The target is the quinol monooxygenase YgiN from Bacillales: MLTIIAKMIAKEGKEEETFQVLKKLIKPTQEEDGNILYNLHRQPDNPKAFFFYEVWASEEAFQAHTQSEHILRYREKMSDLLDEREVYPLSKID

The starting binder is a nanobody (VHH) of 114 residues: QVQLVESGGGLVQVGGSLRLSCVVSGSIGRLYVMGWYRQAPGKRREMVADIYFFDIAFYAGSVKGRFTISRDNAKKTSYLQMNNVKPEDTGVYYCRLTSSGSYWGQGTQVTVSS

Computed backbone of the complex, before any changes:
């Protein structure tokens, strides 16, 4: 299993547009093979900060996700919407 | 302790090329993402490119087709090849690594001159 924490920081004045764009990723991603969890969070005290909490069955499932049509379309908009994007690939420790 | 050291910055003429390098030292696992950011004077730092541990790269629209990010996992090094540079590419370029933590280099200055 692969856990992903993705943090996105919206540009000033782009917070709502960023929210709407990111929100549209949820349903298509949850329908992908190997998606276990895909939840969008917004930081309460910072309206520019958005987090995806993701769990994937394998690295291959996550790799396929990064090449999906809905992700590729989102990435075309990223430079207009985001100041920063961070991706933390993690393994769960039991 | 993980440290990132950038190199390759400097003065480059409009339309020219420059290659930036970022060497990672310290103990890290296989699963990490390398990225490059830049900051022009008076502006916020912005993402330029990142490259995943499975060698898939993503680019900001402003640099797509001109810049190429790559990585050499054996050397724990990321490269940013900057081609056909423009005045708006001027700034401090920061290397970033995300894994179990988030790490930044100290930055390297790129100045595009006519």
């Amino acid at each position: 299993m692969l856990t992903i924490i993705a943090k996105m920081i919206a540009k000033e004045g782009k917070e709502e547009e960023t929210f709407q764009v990111l929100k549209k990723l949820i349903k298509p991603t949850q329908e992908e093979d190997g998606n276990i969890l895909y939840n969008l969070h917004r930081q309460p005290d910072n309206p520019k900060a958005f987090f995806f909490y993701e769990v994937w069955a394998s690295e291959e499932a996550f790799q396929a996700h990064t090449q999906s049509e809905h992700i590729l379309r989102y990435r075309e908009k990223m430079s207009d919407l985001l100041d920063e994007r961070e991706v933390y690939p993690l393994s769960k420790i039991d | 302790q993980v440290q990132l050291v950038e190199s390759g910055g400097g003065l480059v003429q409009v339309g020219g090329s420059l290659r930036l390098s970022c060497v990672v030292s310290g103990s890290i696992g296989r699963l990490y993402v390398m990225g490059w950011y830049r900051q022009a004077p008076g502006k916020r730092r912005e993402m330029v490119a990142d490259i995943y541990f499975f060698d898939i790269a993503f680019y900001a629209g402003s640099v797509k087709g001109r810049f190429t990010i790559s990585r050499d996992n054996a050397k724990k090094t990321s490269y940013l090849q900057m081609n056909n540079v423009k005045p708006e590419d001027t700034g401090v370029y920061y290397c970033r690594l995300t894994s179990s933590g988030s790490y930044w280099g100290q930055g390297t200055q790129v100045t595009v001159s006519s």

Residues are numbered sequentially along each chain, without an antibody numbering scheme. The site spans strands and helices of the target. On the strands, target Val87, Tyr88 and Pro89 offer nonpolar surface beside the charged run from Asp83 to Glu86, which meets the binder's framework, CDR2 and CDR3. The helices present Glu59, Phe62, Gln63, Thr66, Gln67 and Arg75, mostly to CDR2, while CDR1 reaches Glu59 and Pro89.

All structures here are models, and each verdict on whether a mutation strengthens, weakens or maintains binding comes from computation, not measurement. Every trial is made on the best design so far and compared with it.

## Trial 1: A57T

Binder Ala57, in CDR2, has no steady contact with the target. A57T is expected to reduce affinity sharply, and the variant cannot be placed reliably on the target. Lost contacts do not explain this, though a β-branched side chain might disturb the shape of CDR2.

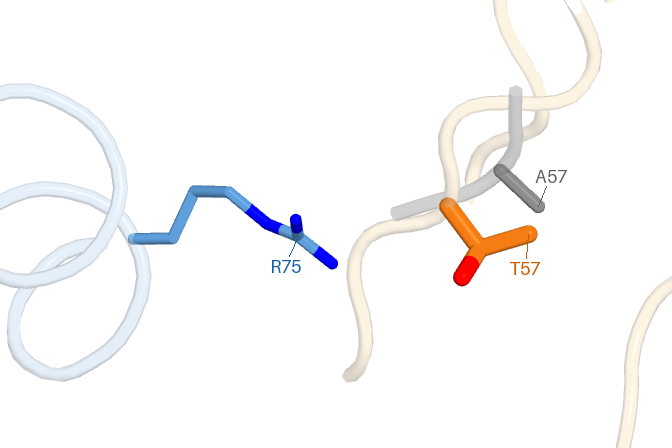
A57T near target Arg75, with the old side chain in gray, the new one in orange and target residues in blue, as in all close-ups. Here and below, any dashes link polar atoms that lie close in one sampled model; the text goes by what most predictions agree on, which may be fewer bonds.

## Trial 2: F54E

In CDR2, binder Phe54 lies against target Phe62 and Gln63. Exchanging it for glutamate brings a predicted loss and leaves the binding geometry uncertain. A carboxylate is probably a poor substitute for a ring beside the nonpolar Phe62.

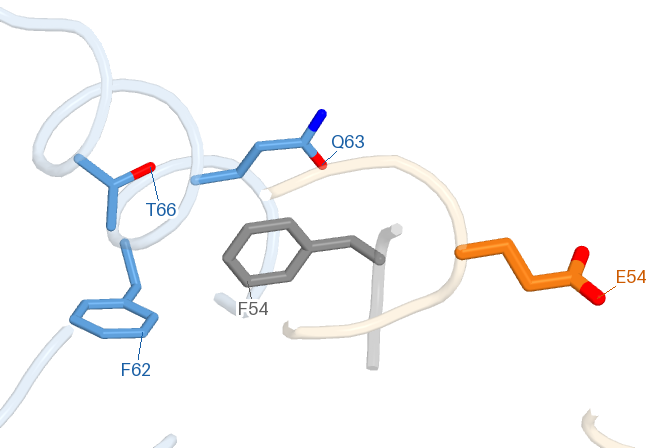
F54E, overlaid on the earlier design's pose, with target Phe62, Gln63 and Thr66.

## Trial 3: L31N

Binder Leu31 of CDR1 rests on target Pro89. With asparagine here, the predicted loss is large and no dependable model of the complex emerges. A short, polar amide presumably covers the proline ring poorly.

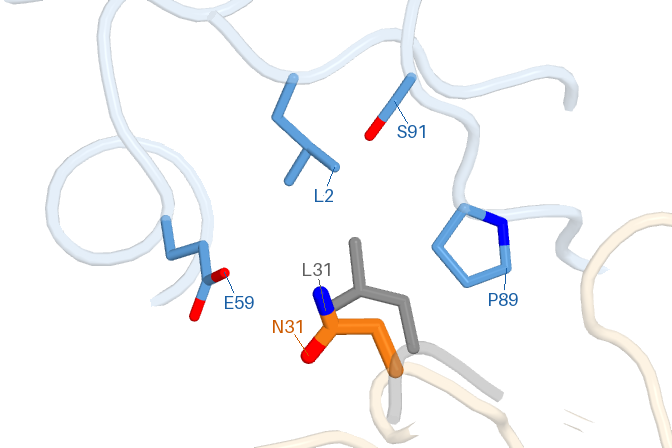
L31N, overlaid on the earlier design's pose, with target Leu2, Glu59, Pro89 and Ser91.

## Trial 4: F54L

F54L puts an aliphatic side chain in place of the binder ring that touches target Phe62 and Gln63. It is expected to reduce affinity, and the variant's placement is unreliable. Hydrophobicity alone seems insufficient, so the flat shape of phenylalanine may matter.

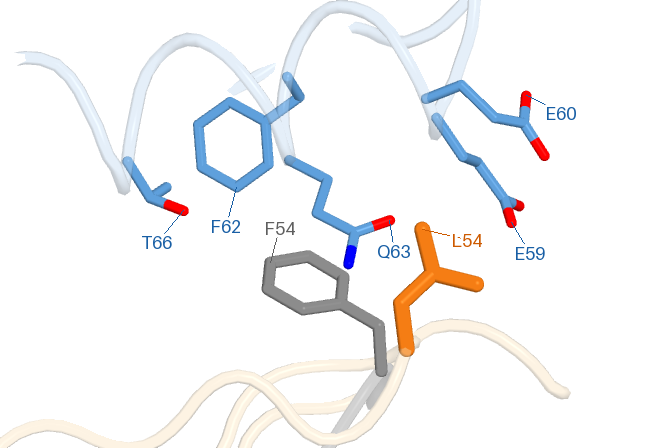
F54L with target Glu59, Glu60, Phe62, Gln63 and Thr66.

## Trial 5: G101R

Binder Gly101, in CDR3, only grazes target Tyr88. Arginine gives a predicted loss, with no trustworthy arrangement of the two chains. The loop may need glycine's flexibility or lack room for a long side chain, but the contacts cannot settle this.

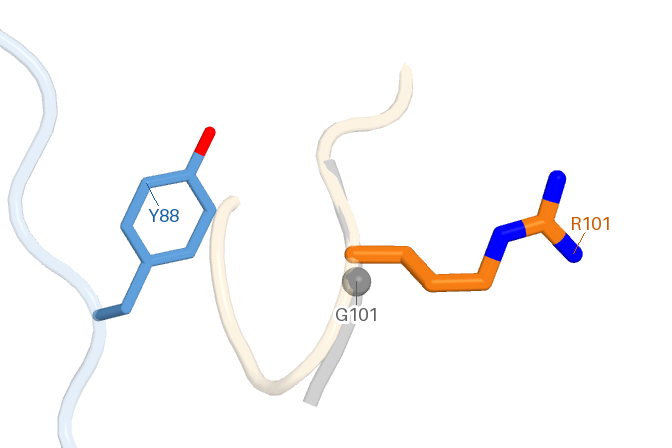
G101R beside target Tyr88.

## Trial 6: G29S

Binder Gly29 sits in CDR1 without any lasting contact with the target. G29S is expected to enhance affinity and is carried forward. Ser29 makes no steady contact either, so the interface offers no explanation. One possibility is that serine restrains the loop in a useful conformation.

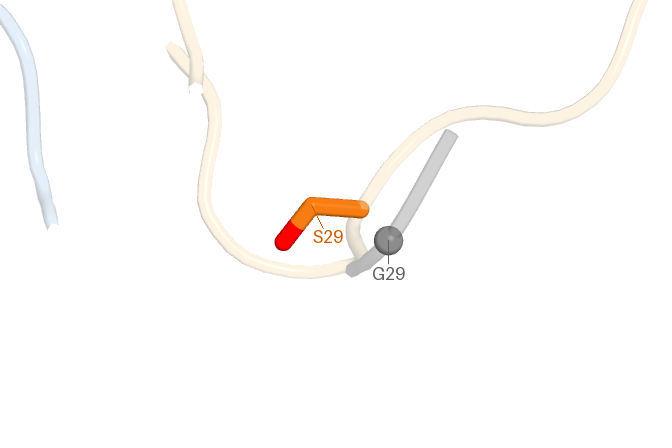
G29S, with no target residue close enough to be drawn.

## Trial 7: F53W

Binder Phe53, in CDR2, contacts target Glu59 and Pro89. Tryptophan produces a large predicted gain and joins Ser29 in the best design so far.

Trp53 keeps the contact with Pro89, reaches target Leu2 and Phe62, and hydrogen bonds to Glu59. Nearby, binder Tyr52 picks up target Thr66, while binder Val33 loses Pro89. The indole appears to suit this spot in two ways: its broad face bridges nonpolar residues from strand and helix, and its NH can donate a hydrogen bond to the carboxylate.

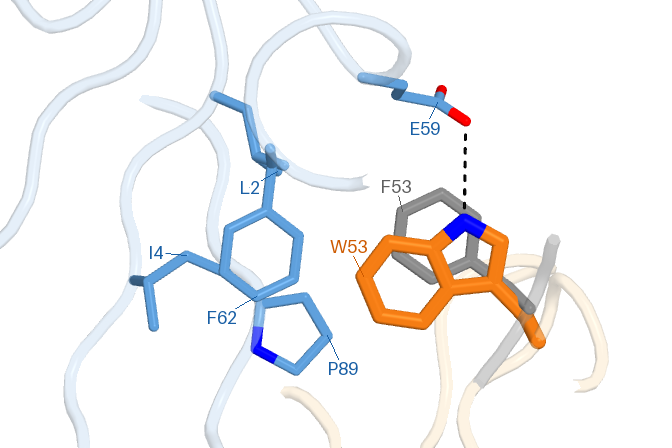
F53W among target Leu2, Ile4, Glu59, Phe62 and Pro89.

## Trial 8: Y52W

The neighboring binder residue, Tyr52, lies against target Phe62 and Thr66 and hydrogen bonds to Arg85. Y52W is expected to reduce affinity greatly.

Trp52 touches Phe62 and Val87 but gives up Thr66 and the bond to Arg85. Although some contacts form elsewhere, binder Val33 loses target Val87, and binder Thr98 loses its hydrogen bond to that residue's backbone. The indole has no hydroxyl to accept a bond from arginine, and its bulk probably shifts the binder along the strand.

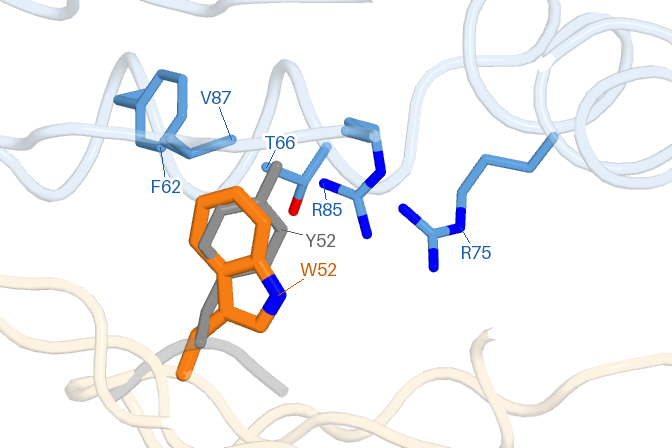
Y52W with target Phe62, Thr66, Arg75, Arg85 and Val87.

## Trial 9: R30H

Binder Arg30, in CDR1, forms a salt bridge with target Glu59. A predicted loss follows its replacement by histidine. His30 still hydrogen bonds to Glu59, but it is shorter and mostly uncharged at neutral pH, which suggests that the full positive charge is valuable here.

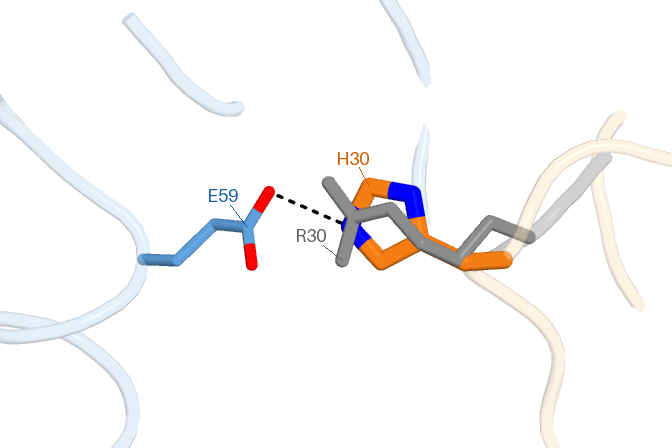
R30H facing target Glu59.

## Trial 10: F58E

Binder Phe58 of CDR2 leans on target Arg75. F58E is expected to reduce affinity.

Glu58 stays against Arg75 and forms salt bridges with both it and target Arg85, and the backbone of binder Gly61 gains a hydrogen bond to target Ser79. These additions may not repay the cost of stripping water from a carboxylate and removing an aromatic face. Opposite charges do not guarantee a better fit.

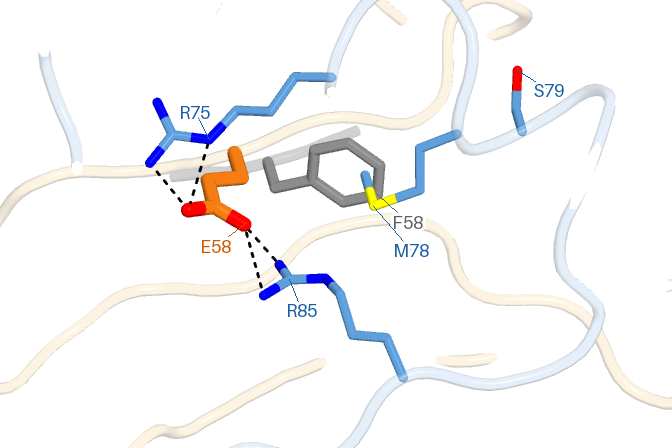
F58E with target Arg75, Met78, Ser79 and Arg85.

## Trial 11: L31G

L31G removes the binder side chain that rests on target Pro89. The outcome is a predicted loss. Gly31 hardly reaches the proline, and added contact between binder Trp53 and target Glu59 does not compensate. As with asparagine, the likely shortcoming is too little nonpolar surface over Pro89.

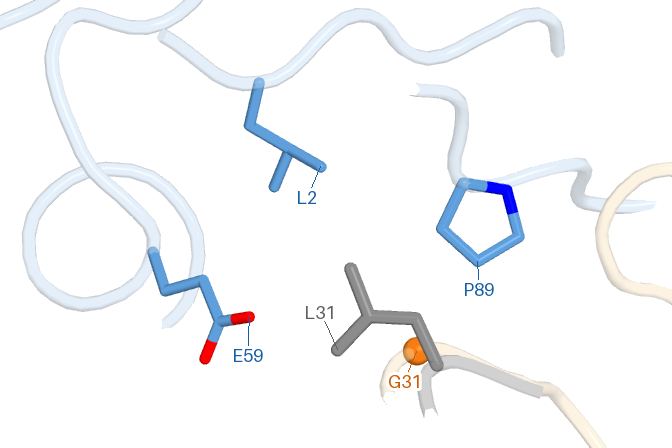
L31G with target Leu2, Glu59 and Pro89.

## Trial 12: T98R

In CDR3, binder Thr98 hydrogen bonds to the backbone of target Val87 and touches Tyr88. Arginine causes a large predicted loss, and the complex can no longer be modelled with confidence. A hydroxyl on a short side chain can approach a strand closely, whereas arginine is probably too long to fit the same space.

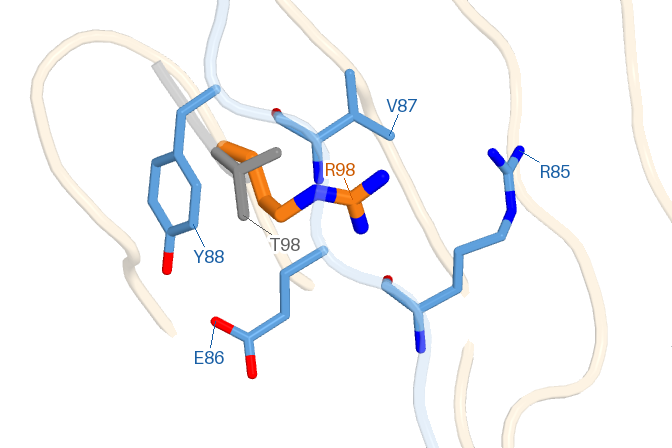
T98R, overlaid on the earlier design's pose, with target Arg85, Glu86, Val87 and Tyr88.

## Trial 13: W53Y

Binder Trp53 contacts target Leu2, Phe62 and Pro89 and hydrogen bonds to Glu59. W53Y is expected to reduce affinity steeply.

Tyr53 retains only Pro89. Binder Val33 regains that proline and binder Phe58 reaches target Met78, but these do not offset the change. Like phenylalanine, tyrosine seems too small to span the patch, and its hydroxyl does not take over the bond to Glu59.

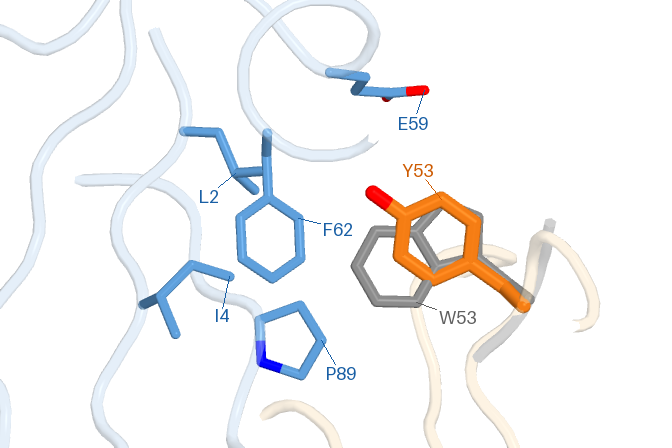
W53Y among target Leu2, Ile4, Glu59, Phe62 and Pro89.

## Trial 14: L31R

L31R places a long, charged side chain where binder Leu31 meets target Pro89. Predicted affinity is essentially unchanged, so leucine stays.

Arg31 lies against Pro89 and target Leu2 and forms a salt bridge with Glu59. Its hydrocarbon stem plausibly supplies the cover that asparagine and glycine lack. The salt bridge brings no evident net benefit, perhaps because binder Arg30 already pairs with that glutamate.

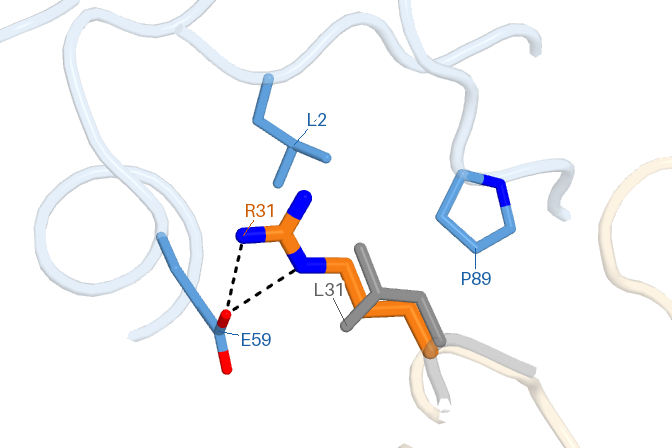
L31R with target Leu2, Glu59 and Pro89.

## Trial 15: I56S

Binder Ile56, in CDR2, touches target Gln67. Serine yields a predicted gain, and the best design so far now carries G29S+F53W+I56S.

Ser56 gives up Gln67 and hydrogen bonds to target Thr66 and Arg75. The adjoining stretch of the binder also engages: the Ala57 backbone bonds to Arg75, Phe58 contacts target Met78, and Gly61 forms a backbone-to-backbone hydrogen bond with target Ser79. A small hydroxyl side chain probably matches this polar surface and lets the segment settle closer.

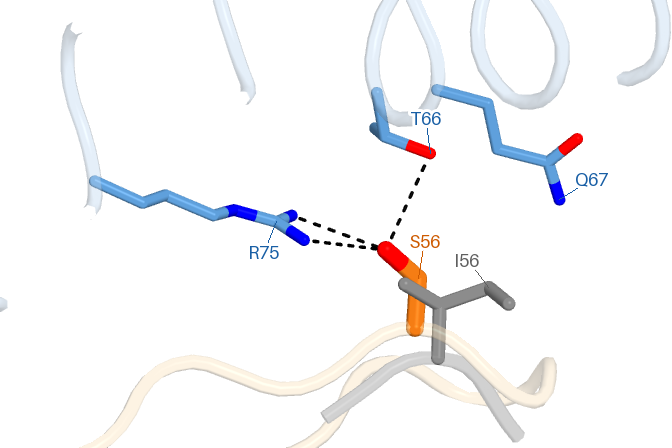
I56S with target Thr66, Gln67 and Arg75.

## Trial 16: F54W

Binder Phe54 now contacts target Thr66 as well as Phe62 and Gln63. Enlarging it to tryptophan is expected to reduce affinity severely, and no convincing bound arrangement is found. The indole may be too bulky for this face of the helix, even though it suits position 53.

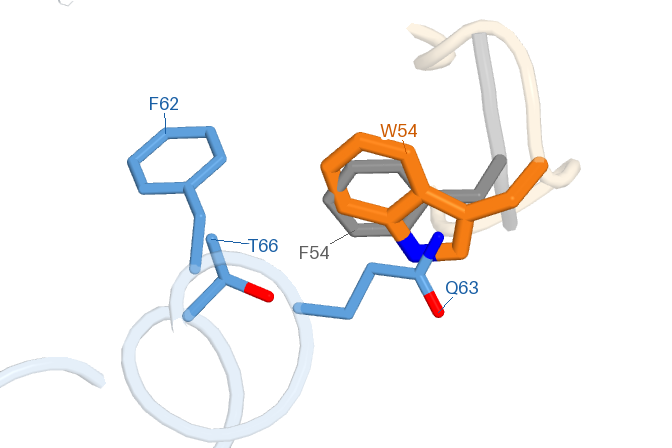
F54W beside target Phe62, Gln63 and Thr66.

## Trial 17: R96N

Binder Arg96, in CDR3, lies along target Glu86 and forms salt bridges with it and Glu84. R96N leads to a predicted loss.

Asn96 scarcely meets Glu86, and both salt bridges disappear. Farther away, the hydrogen bonds from binder Ser56 to target Thr66 and from the binder Ala57 backbone to target Arg75 are also lost. The two glutamates appear to call for both the reach and the charge of arginine.

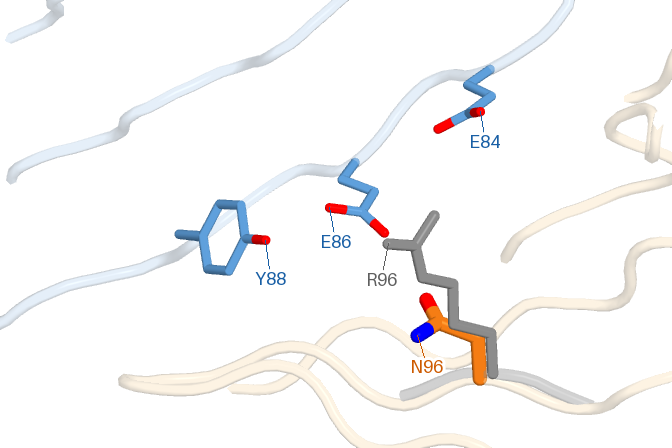
R96N with target Glu84, Glu86 and Tyr88.

## Trial 18: W53R

W53R replaces the binder indole that spans target Leu2, Phe62 and Pro89 and bonds to Glu59. The predicted loss is large.

Arg53 forms a salt bridge with Glu59 but makes none of the nonpolar contacts, and binder Phe54 loses target Phe62 and Thr66. Pairing with the glutamate therefore seems insufficient without a broad ring, which may also hold the neighboring phenylalanine in place.

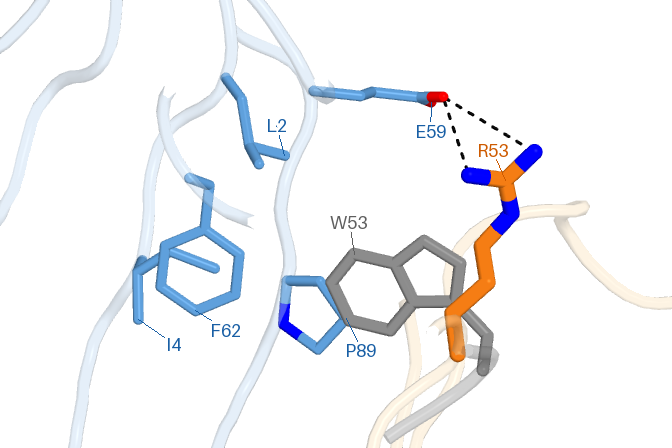
W53R among target Leu2, Ile4, Glu59, Phe62 and Pro89.

## Trial 19: F54N

F54N substitutes a small amide for the binder ring lying on target Phe62, Gln63 and Thr66. It is expected to reduce affinity.

Asn54 keeps Gln63 and hydrogen bonds to Thr66 but loses Phe62. Binder Tyr52 and Ser56 both let go of Thr66, and binder Trp53 loses its bond to target Glu59. Together with the glutamate, leucine and tryptophan variants, this suggests that a ring of phenylalanine's size fits best and supports the surrounding loop.

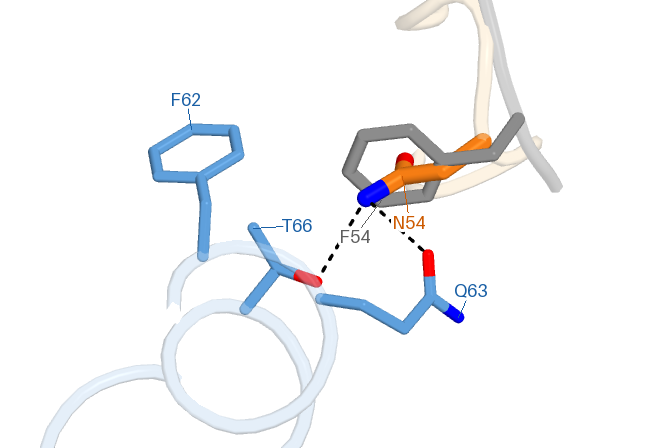
F54N beside target Phe62, Gln63 and Thr66.

## What the target asks of a binder

The best design overall is G29S+F53W+I56S, with a confidently modelled interface and a large predicted gain over the starting nanobody.

Its sequence is: QVQLVESGGGLVQVGGSLRLSCVVSGSISRLYVMGWYRQAPGKRREMVADIYWFDSAFYAGSVKGRFTISRDNAKKTSYLQMNNVKPEDTGVYYCRLTSSGSYWGQGTQVTVSS

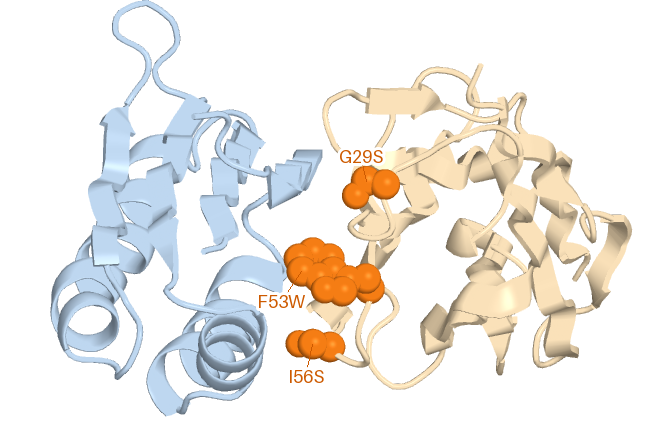
The final complex, with the target in pale blue, the binder in pale orange and the side chains that differ from the start as orange spheres.

The predictions favor an aromatic core in CDR2, with a particular ring at each binder position. Tyr52 contacts target Phe62 and bonds to Arg85, Trp53 spans target Leu2, Phe62 and Pro89 while bonding to Glu59, and Phe54 lies on the helix at Phe62, Gln63 and Thr66. Binder Phe58 covers target Arg75, Met78 and Arg85, and position 31 needs enough hydrocarbon to cover Pro89, from leucine or arginine.

Around this core, the models favor arginine at binder position 30 for target Glu59 and at 96 for Glu84 and Glu86. Small hydroxyl residues suit position 56, facing target Thr66 and Arg75, and position 98, against the Val87 backbone. Serine is preferred to glycine at 29, for reasons the contacts do not reveal. Binder Tyr37, Arg44, Met47 and Asp50 also engage the target between Asp83 and Arg85, but were not varied.

The changes predicted to be unfavorable are added bulk at binder positions 52, 54, 57, 98 and 101, smaller side chains at 31, 53 and 54, removal of the positive charge at 30 or 96, and trading an aromatic face for a salt bridge at 53 or 58.